Q: What are the two sequences?

A: The target is a ribosomal protein/NADH dehydrogenase domain-containing protein from Endogonaceae, possibly just one domain: MSKTALLERLTTGLGATKINPSVRKVSLVYSFKGKHNCMGAKHFRRRNLPRLRYANPSVEFIVTKSQVETIVPTLTIEFADETKKVFEVPRMRSEAICRQLLEVAAAESM

The starting design is a 67-residue minibinder: SESHFSPKEREKIQEYRKTLLAVYLDDAAKAKSPEEAAIIARNFADYGQQEIKELKEELEAARKANQ

Here is the predicted structure of the unmutated complex.
């Protein structure tokens, strides 16, 4: 894969956008043993998250993979004022997870 | 660690590592602070490891499909 092709992948599609600068950290927890419950979270990590990381270099994106099959996959958004918003995302499609993040992380006036 | 891959397969892996590094260096050059540079470095280390793992899996699958 060429540098140009990789940049195209990182700069186009759902998640290739700036988010609210008040977001400090985004955390995703899922189980690689979690089957249907975690499939959307796994795809979100693979498809959408790299775009978000590339577009938002000041935001820390943390991924934790668990061996525990019964873990409820969870998306947590931490803001600069230390408030947190927590979303359980079991059986959600990757696109829905990404839209949930973007809705919560939208700029105030947007 | 990659000794079970053919020379052509190792060349593909190495080429992709170079491509990932090139994208990282462009992104890192835009860092506005040491803290941002550290975040960029961590994000690309995680992303690059995932991408190399997936390329290795694709190469192994292609080998099986061609047998």
């Amino acid at each position: 894969m060429s540098k140009t092709a990789l940049l195209e992948r990182l700069t186009t599609g759902l998640g290739a956008t700036k988010i609210n600068p008040s977001v400090r950290k985004v955390s995703l927890v899922y189980s690689f043993k979690g089957k249907h419950n975690c499939m959307g979270a796994k795809h979100f990590r693979r498809r959408n998250l790299p775009r978000l990381r590339y577009a938002n270099p000041s935001v820390e994106f943390i991924v934790t993979k668990s061996q525990v099959e019964t873990i409820v996959p969870t998306l947590t958004i931490e803001f600069a004022d230390e408030t947190k918003k927590v979303f359980e995302v079991p059986r959600m499609r990757s696109e829905a997870i990404c839209r949930q993040l973007l809705e919560v992380a939208a700029a105030e006036s947007m | 660690s990659e000794s079970h891959f053919s020379p052509k397969e190792r060349e593909k892996i190495q080429e992709y590592r170079k491509t990932l590094l090139a994208v990282y260096l462009d992104d890192a050059a835009k860092a506005k602070s040491p803290e941002e540079a550290a975040i960029i470095a961590r994000n690309f280390a995680d992303y690059g490891q995932q991408e190399i793992k997936e390329l290795k899996e694709e190469l192994e699958a292609a080998r099986k499909a061609n047998q």

All structures and binding effects here are computed, not measured.

Q: Where does the binder sit?

A: Its first helix lies against the target's N-terminal region, around Lys3 and Leu6, and reaches Tyr54. Its second runs from the target's Pro57 loop toward Arg45 and Arg46. Each mutant is compared with the parent, the best design so far.

Q: Take phenylalanine in place of Tyr47 and aspartate in place of Glu54, on the binder's second helix. The tyrosine packs on target Leu6, Leu10 and Pro50; the glutamate pairs with target Arg46.

A: Predicted binding is about the same, so the parent stays. Phe47 keeps Leu10 and Pro50, and Asp54 pairs with both Arg45 and Arg46, but the binder's Asp46 loses its salt bridge to target Arg53. Gains and losses may cancel.

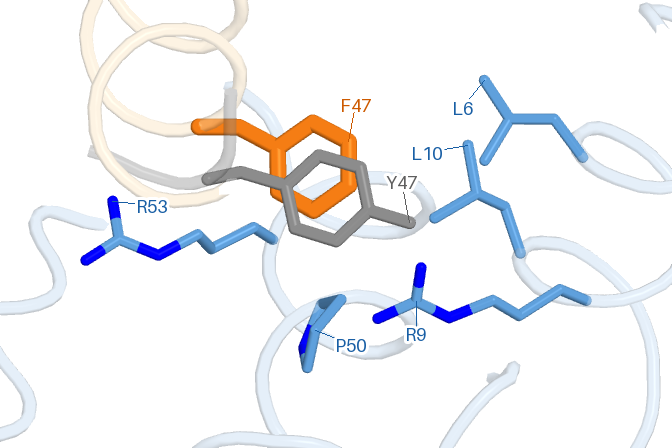
Phenylalanine in place of Tyr47 near target Leu10 and Pro50, with the old side chain gray, the new orange and target residues blue. These views use one predicted model apiece and draw its polar contacts as dashes; only those that persist from model to model count as bonds in the text.

Q: What about valine in place of Thr19, on the first helix, and alanine in place of Glu51, on the second? The threonine hydrogen-bonds to the target's Met1 backbone, and the glutamate pairs with its Arg9.

A: This is predicted to impair binding. Valine packs much like threonine but has no hydroxyl, and alanine cannot form a salt bridge. Either loss could be responsible.

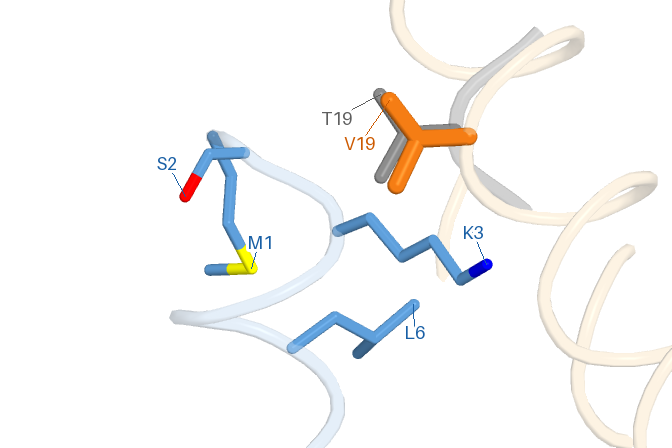
Valine in place of Thr19, beside target Met1, Lys3 and Leu6.

Q: Binder Asn43 packs on target Arg53, and Gln50 hydrogen-bonds to target Arg45. Suppose we put isoleucine in place of Asn43 and leucine in place of Gln50?

A: The predicted effect is strongly negative, with no reliable binding arrangement. Hydrocarbon side chains may suit this charged surface poorly.

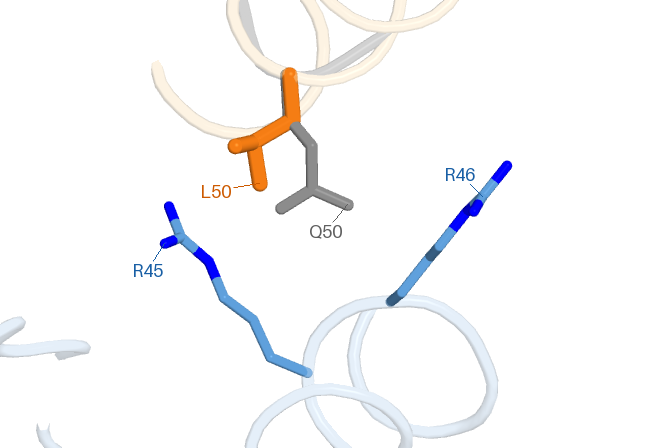
Leucine in place of Gln50, overlaid on the parent's pose by target Arg45 and Arg46.

Q: And leucine in place of Tyr16, which touches target Met1, with tyrosine in place of Phe44, which touches target Tyr54?

A: Binding is predicted to suffer. Leu16 only grazes Met1, and Tyr44 hardly meets Leu10 or Tyr54. Looser packing at either spot is a plausible cause.

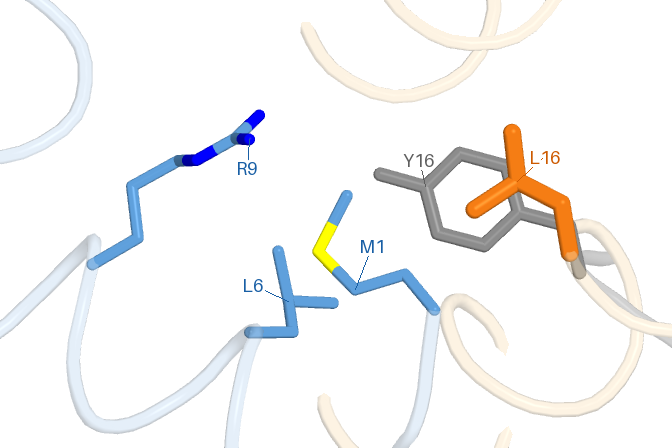
Leucine in place of Tyr16, near target Met1, Leu6 and Arg9.

Q: How about tyrosine in place of Ala22, which rests on target Lys3, and tryptophan in place of Glu51, the partner of target Arg9?

A: They are predicted to impair binding severely, and the binder's position becomes uncertain. Tryptophan removes the charge facing Arg9 and may crowd the site, though its share is not isolated.

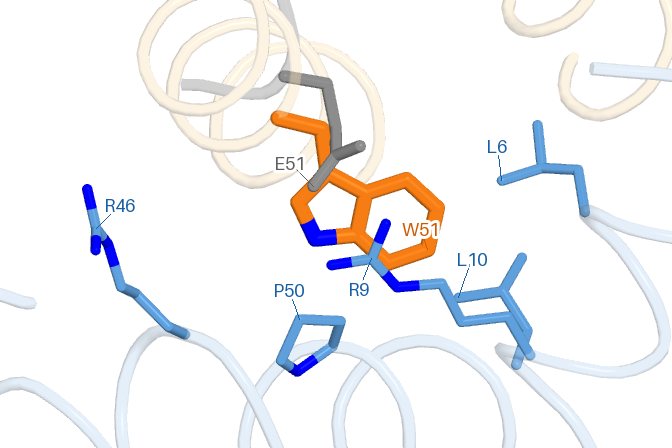
Tryptophan in place of Glu51, near target Arg9, Leu10 and Pro50.

Q: Binder Ile39 skims the target's Pro57 to Glu60, while Glu58 has no lasting contact. What follows from leucine in place of each?

A: The predicted effect is roughly neutral. Leu39 packs on Ser58 and Glu60, and Leu58 stays free of the target. The extra packing apparently adds little.

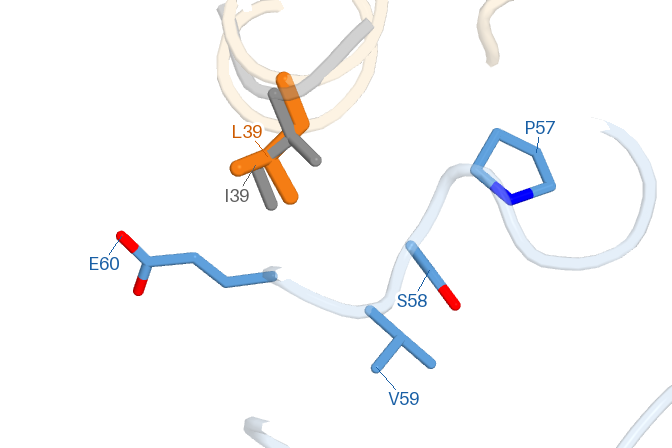
Leucine in place of Ile39, beside target Pro57 to Glu60.

Q: Consider alanine in place of Glu36, which packs on target Pro57 and Ser58, plus phenylalanine in place of Tyr47, by target Leu6, Leu10 and Pro50.

A: The predicted effect is negative. Phe47 keeps those neighbors, but Ala36 loses the loop, and binder Asp46 again parts from target Arg53. Since Phe47 appeared in a neutral mutant, alanine's short reach is the likelier cause.

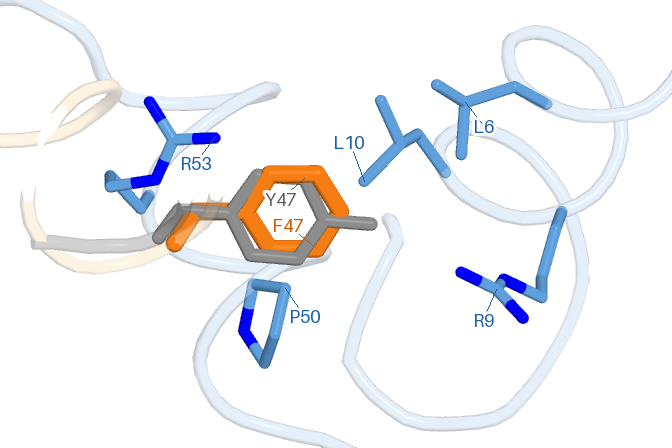
Phenylalanine in place of Tyr47, among target Leu6, Leu10 and Pro50.

Q: What of asparagine in place of Thr19 and aspartate in place of Glu51, the partners of the target's Met1 backbone and Arg9?

A: A large loss of binding is predicted, with no dependable placement. Polarity and charge survive, so shape or reach probably matters at one or both positions. None of these three mutants lacking Glu51 displaces the parent.

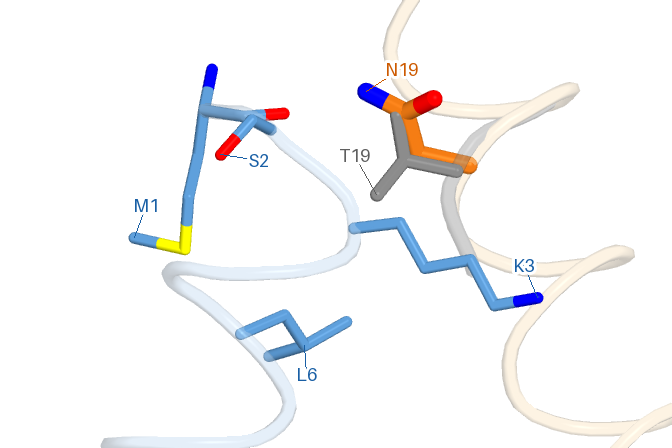
Asparagine in place of Thr19, overlaid on the parent's pose by target Met1, Lys3 and Leu6.

Q: Binder Asp27 packs on target Tyr54, and Arg42 pairs with target Glu60. What happens with glutamine in place of Asp27 and lysine in place of Arg42?

A: This is predicted to improve binding greatly, and the mutant becomes the parent. Gln27 keeps the packing and adds a hydrogen bond to Tyr54's backbone, while Lys42 preserves the salt bridge. A longer, uncharged side chain may fit better beside Tyr54, but the two mutations are not separated.

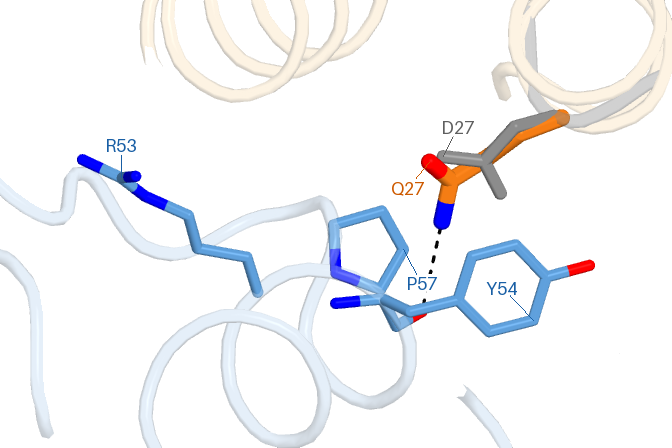
Glutamine in place of Asp27, near target Arg53, Tyr54 and Pro57.

Q: On that parent, what about phenylalanine in place of Ala22, against target Lys3, and glutamine in place of Glu54, paired with target Arg46?

A: Little change in binding is predicted. Phe22 still packs on Lys3, while Gln54 only brushes Arg46. That salt bridge may be dispensable, unless the ring compensates.

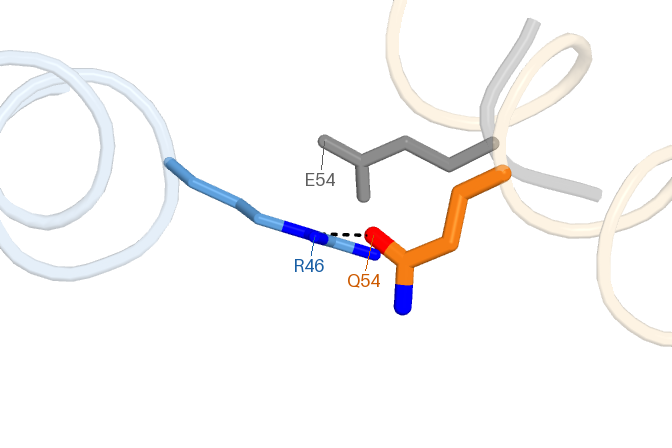
Glutamine in place of Glu54, beside target Arg46.

Q: Here Tyr47 touches target Leu10 and Pro50, and Glu54 still pairs with target Arg46. How do phenylalanine in place of Tyr47 and aspartate in place of Glu54 fare now?

A: The predicted effect is again neutral. Both keep those contacts, suggesting the tyrosine's hydroxyl contributes little. Binder Asn43 gains a backbone hydrogen bond with target Arg53, while Asp46 loses its bridge to target Arg45.

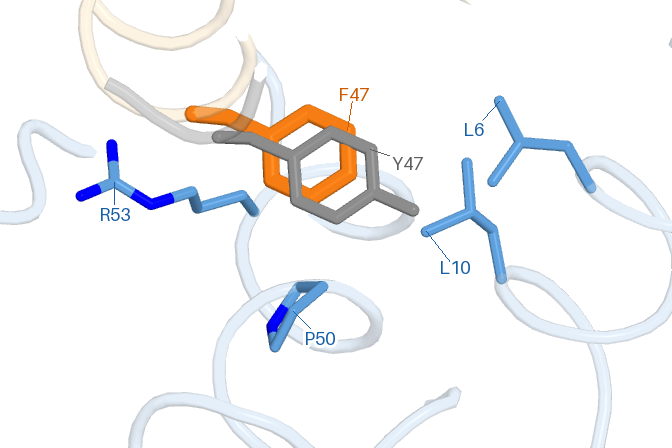
Phenylalanine in place of Tyr47, near target Leu10, Pro50 and Arg53.

Q: Take asparagine in place of Leu20, which packs on target Leu6, with leucine in place of Glu54, opposite target Arg46.

A: The predicted effect is sharply negative. Asn20 scarcely reaches Leu6, and Leu54 makes no stable contact. A polar group facing leucine and a greasy one near arginine could both be mismatches.

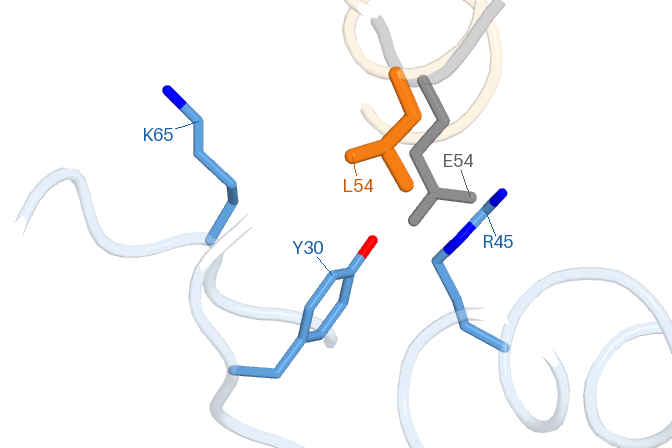
Leucine in place of Glu54, with the parent overlaid on the new pose, near target Tyr30, Arg45 and Lys65.

Q: Gln27 packs on target Tyr54 and bonds to its backbone, and Glu36 touches target Pro57. What about leucine in place of each?

A: Predicted binding holds about level, and the parent stays. Leu27 keeps only the packing, Leu36 moves to Ser58, and binder Tyr16 gains a hydrogen bond to target Arg9. Being uncharged at position 27 may therefore matter more than hydrogen bonding there.

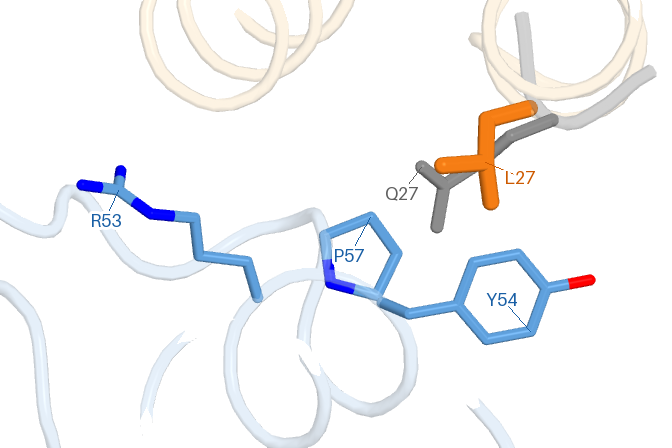
Leucine in place of Gln27, near target Arg53, Tyr54 and Pro57.

Q: And threonine in place of Ile39, which touches target Ser58, with tryptophan in place of Phe44, which has no persistent contact in this parent?

A: The predicted effect is positive, making this the new parent. Thr39 lies along Ser58, Val59 and Glu60, and Trp44 packs on Leu10 and Tyr54. The larger ring probably fills a gap, and threonine may suit the polar loop; either could account for the gain.

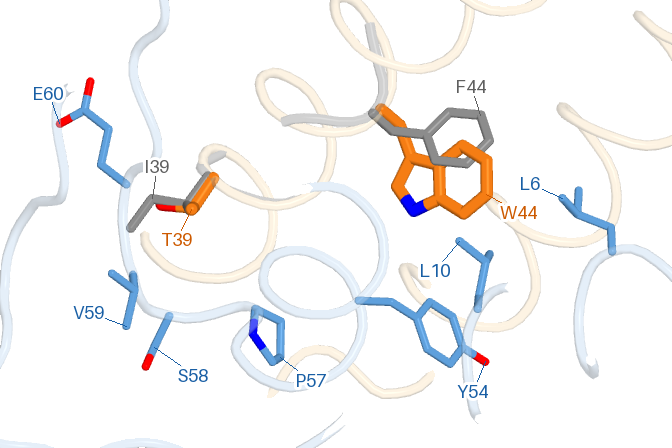
Threonine in place of Ile39 and tryptophan in place of Phe44, near target Leu10, Tyr54 and Ser58 to Glu60.

Q: Binder Asp46 pairs with target Arg45 and Arg53, and Glu54 with target Arg46. What comes of glycine in place of Asp46 and aspartate in place of Glu54?

A: They are predicted to improve binding, and both carry forward. Gly46 makes no steady contact, but Asp54 bridges Arg45 and Arg46. Binder Tyr47 trades target Leu10 for Arg53, and Gln50 bonds to target Lys65. Removing a side chain may let the helix resettle, though glycine never appears alone.

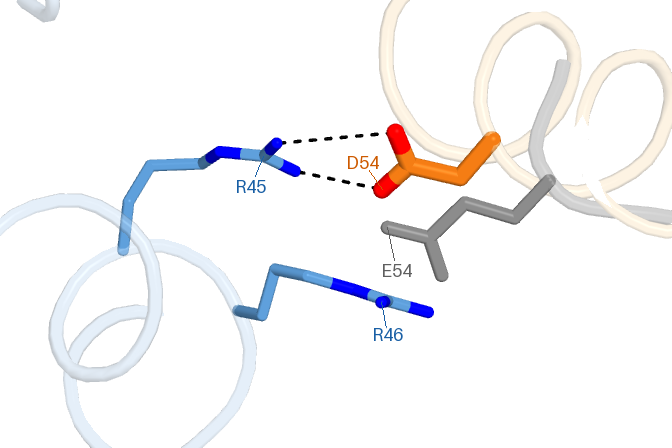
Aspartate in place of Glu54, beside target Arg45 and Arg46.

Q: What about aspartate in place of Glu36, on target Pro57, and leucine in place of Lys42, now only lightly touching target Glu60?

A: Predicted binding falls steeply, and no convincing arrangement emerges. Aspartate may be too short for the loop, and leucine removes a positive charge near Glu60, but such modest contacts hardly explain so large a drop.

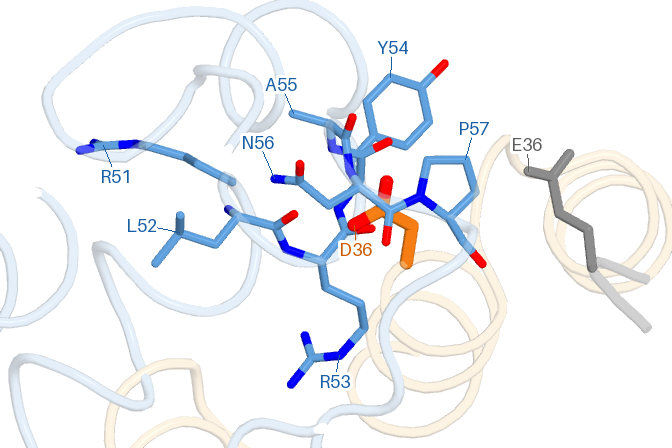
Aspartate in place of Glu36, overlaid on the parent's pose by target Arg53, Tyr54 and Pro57.

Q: Suppose we put alanine in place of Leu20, now just grazing target Leu6, and tryptophan in place of Tyr47, which packs on target Pro50 and Arg53?

A: That is predicted to impair binding. Ala20 still grazes Leu6, and Trp47 adds Leu6 to its neighbors, so lost contacts do not explain it. Leu20 might support the binder's own fold.

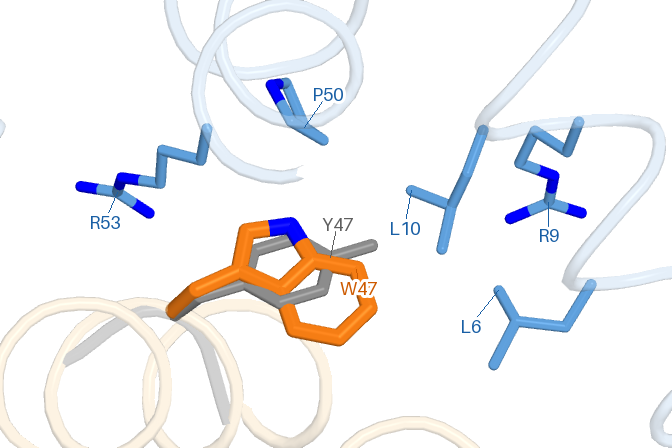
Tryptophan in place of Tyr47, near target Leu6, Pro50 and Arg53.

Q: Thr39 lines target Ser58 to Glu60, and Trp44 packs on target Leu10 and Tyr54. What of isoleucine in place of Thr39 and methionine in place of Trp44?

A: The predicted effect is heavily negative. Ile39 shifts to Pro57 and Ser58, Met44 loses steady contact, and binder Asn43 lets go of target Arg53 and Val59. Earlier parents carry Ile39, which makes the missing aromatic ring the stronger suspect.

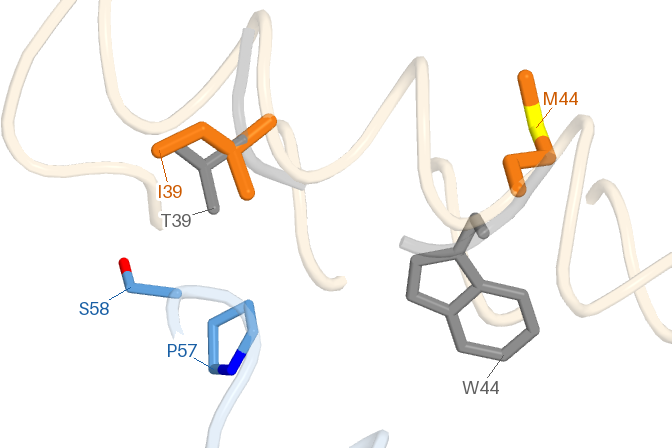
Isoleucine in place of Thr39 and methionine in place of Trp44, with the parent overlaid on the new pose, near target Pro57 and Ser58.

Q: And glutamine in place of Tyr47, against target Pro50 and Arg53, with tyrosine in place of Gln50, which touches target Arg45 and bonds to Lys65?

A: This pair is predicted to impair binding. Gln47 keeps the same neighbors without a ring, while Tyr50 packs on Arg45, Val63 and Lys65 but lacks the hydrogen bond. The added packing apparently cannot offset what is lost.

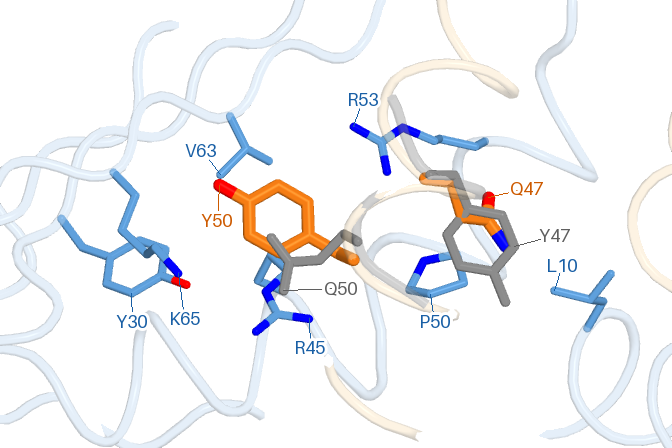
Glutamine in place of Tyr47 and tyrosine in place of Gln50, near target Arg45, Pro50, Arg53 and Lys65.

Q: Which design comes out best?

A: The one carrying Gln27, Thr39, Lys42, Trp44, Gly46 and Asp54, predicted to bind far better than the start, with a confidently modelled interface: SESHFSPKEREKIQEYRKTLLAVYLDQAAKAKSPEEAATIAKNWAGYGQQEIKDLKEELEAARKANQ

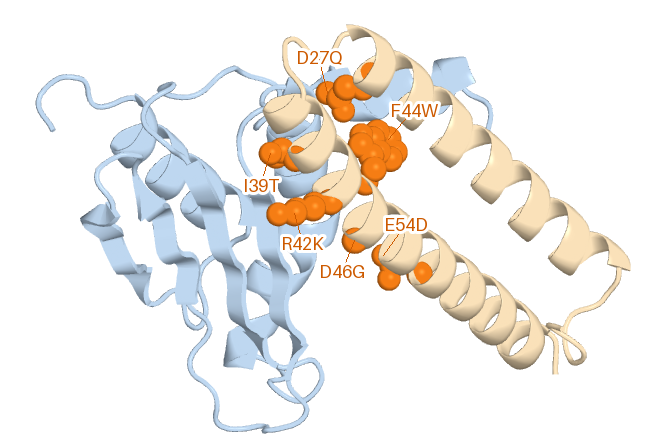
The final complex, with the target pale blue, the binder pale orange and the changed side chains as orange spheres.

Q: What does this target want from a binder?

A: Every mutation comes paired, so individual preferences are inferences. The predictions favor an aromatic center: binder Trp44 against target Leu10 and Tyr54, and tyrosine or phenylalanine at binder position 47 over target Pro50. On the first helix, they favor keeping Tyr16, Thr19 and Leu20 by the target's N-terminal region, and an uncharged residue at 27 beside its Tyr54.

Around that center, they favor polar partners: binder Thr39 along target Ser58 to Glu60, Asn43 bonding to the backbone of target Val59 and Phe61, Gln50 by target Lys65, and Glu51 opposite target Arg9. Binder Asp54, together with Gly46, suits the target's Arg45 and Arg46.

They argue against replacing the binder's Thr19 or Glu51, shortening its Glu36, removing the ring at 44, or putting hydrophobic side chains at 42, 43, 50 or 54, where the target presents charged residues.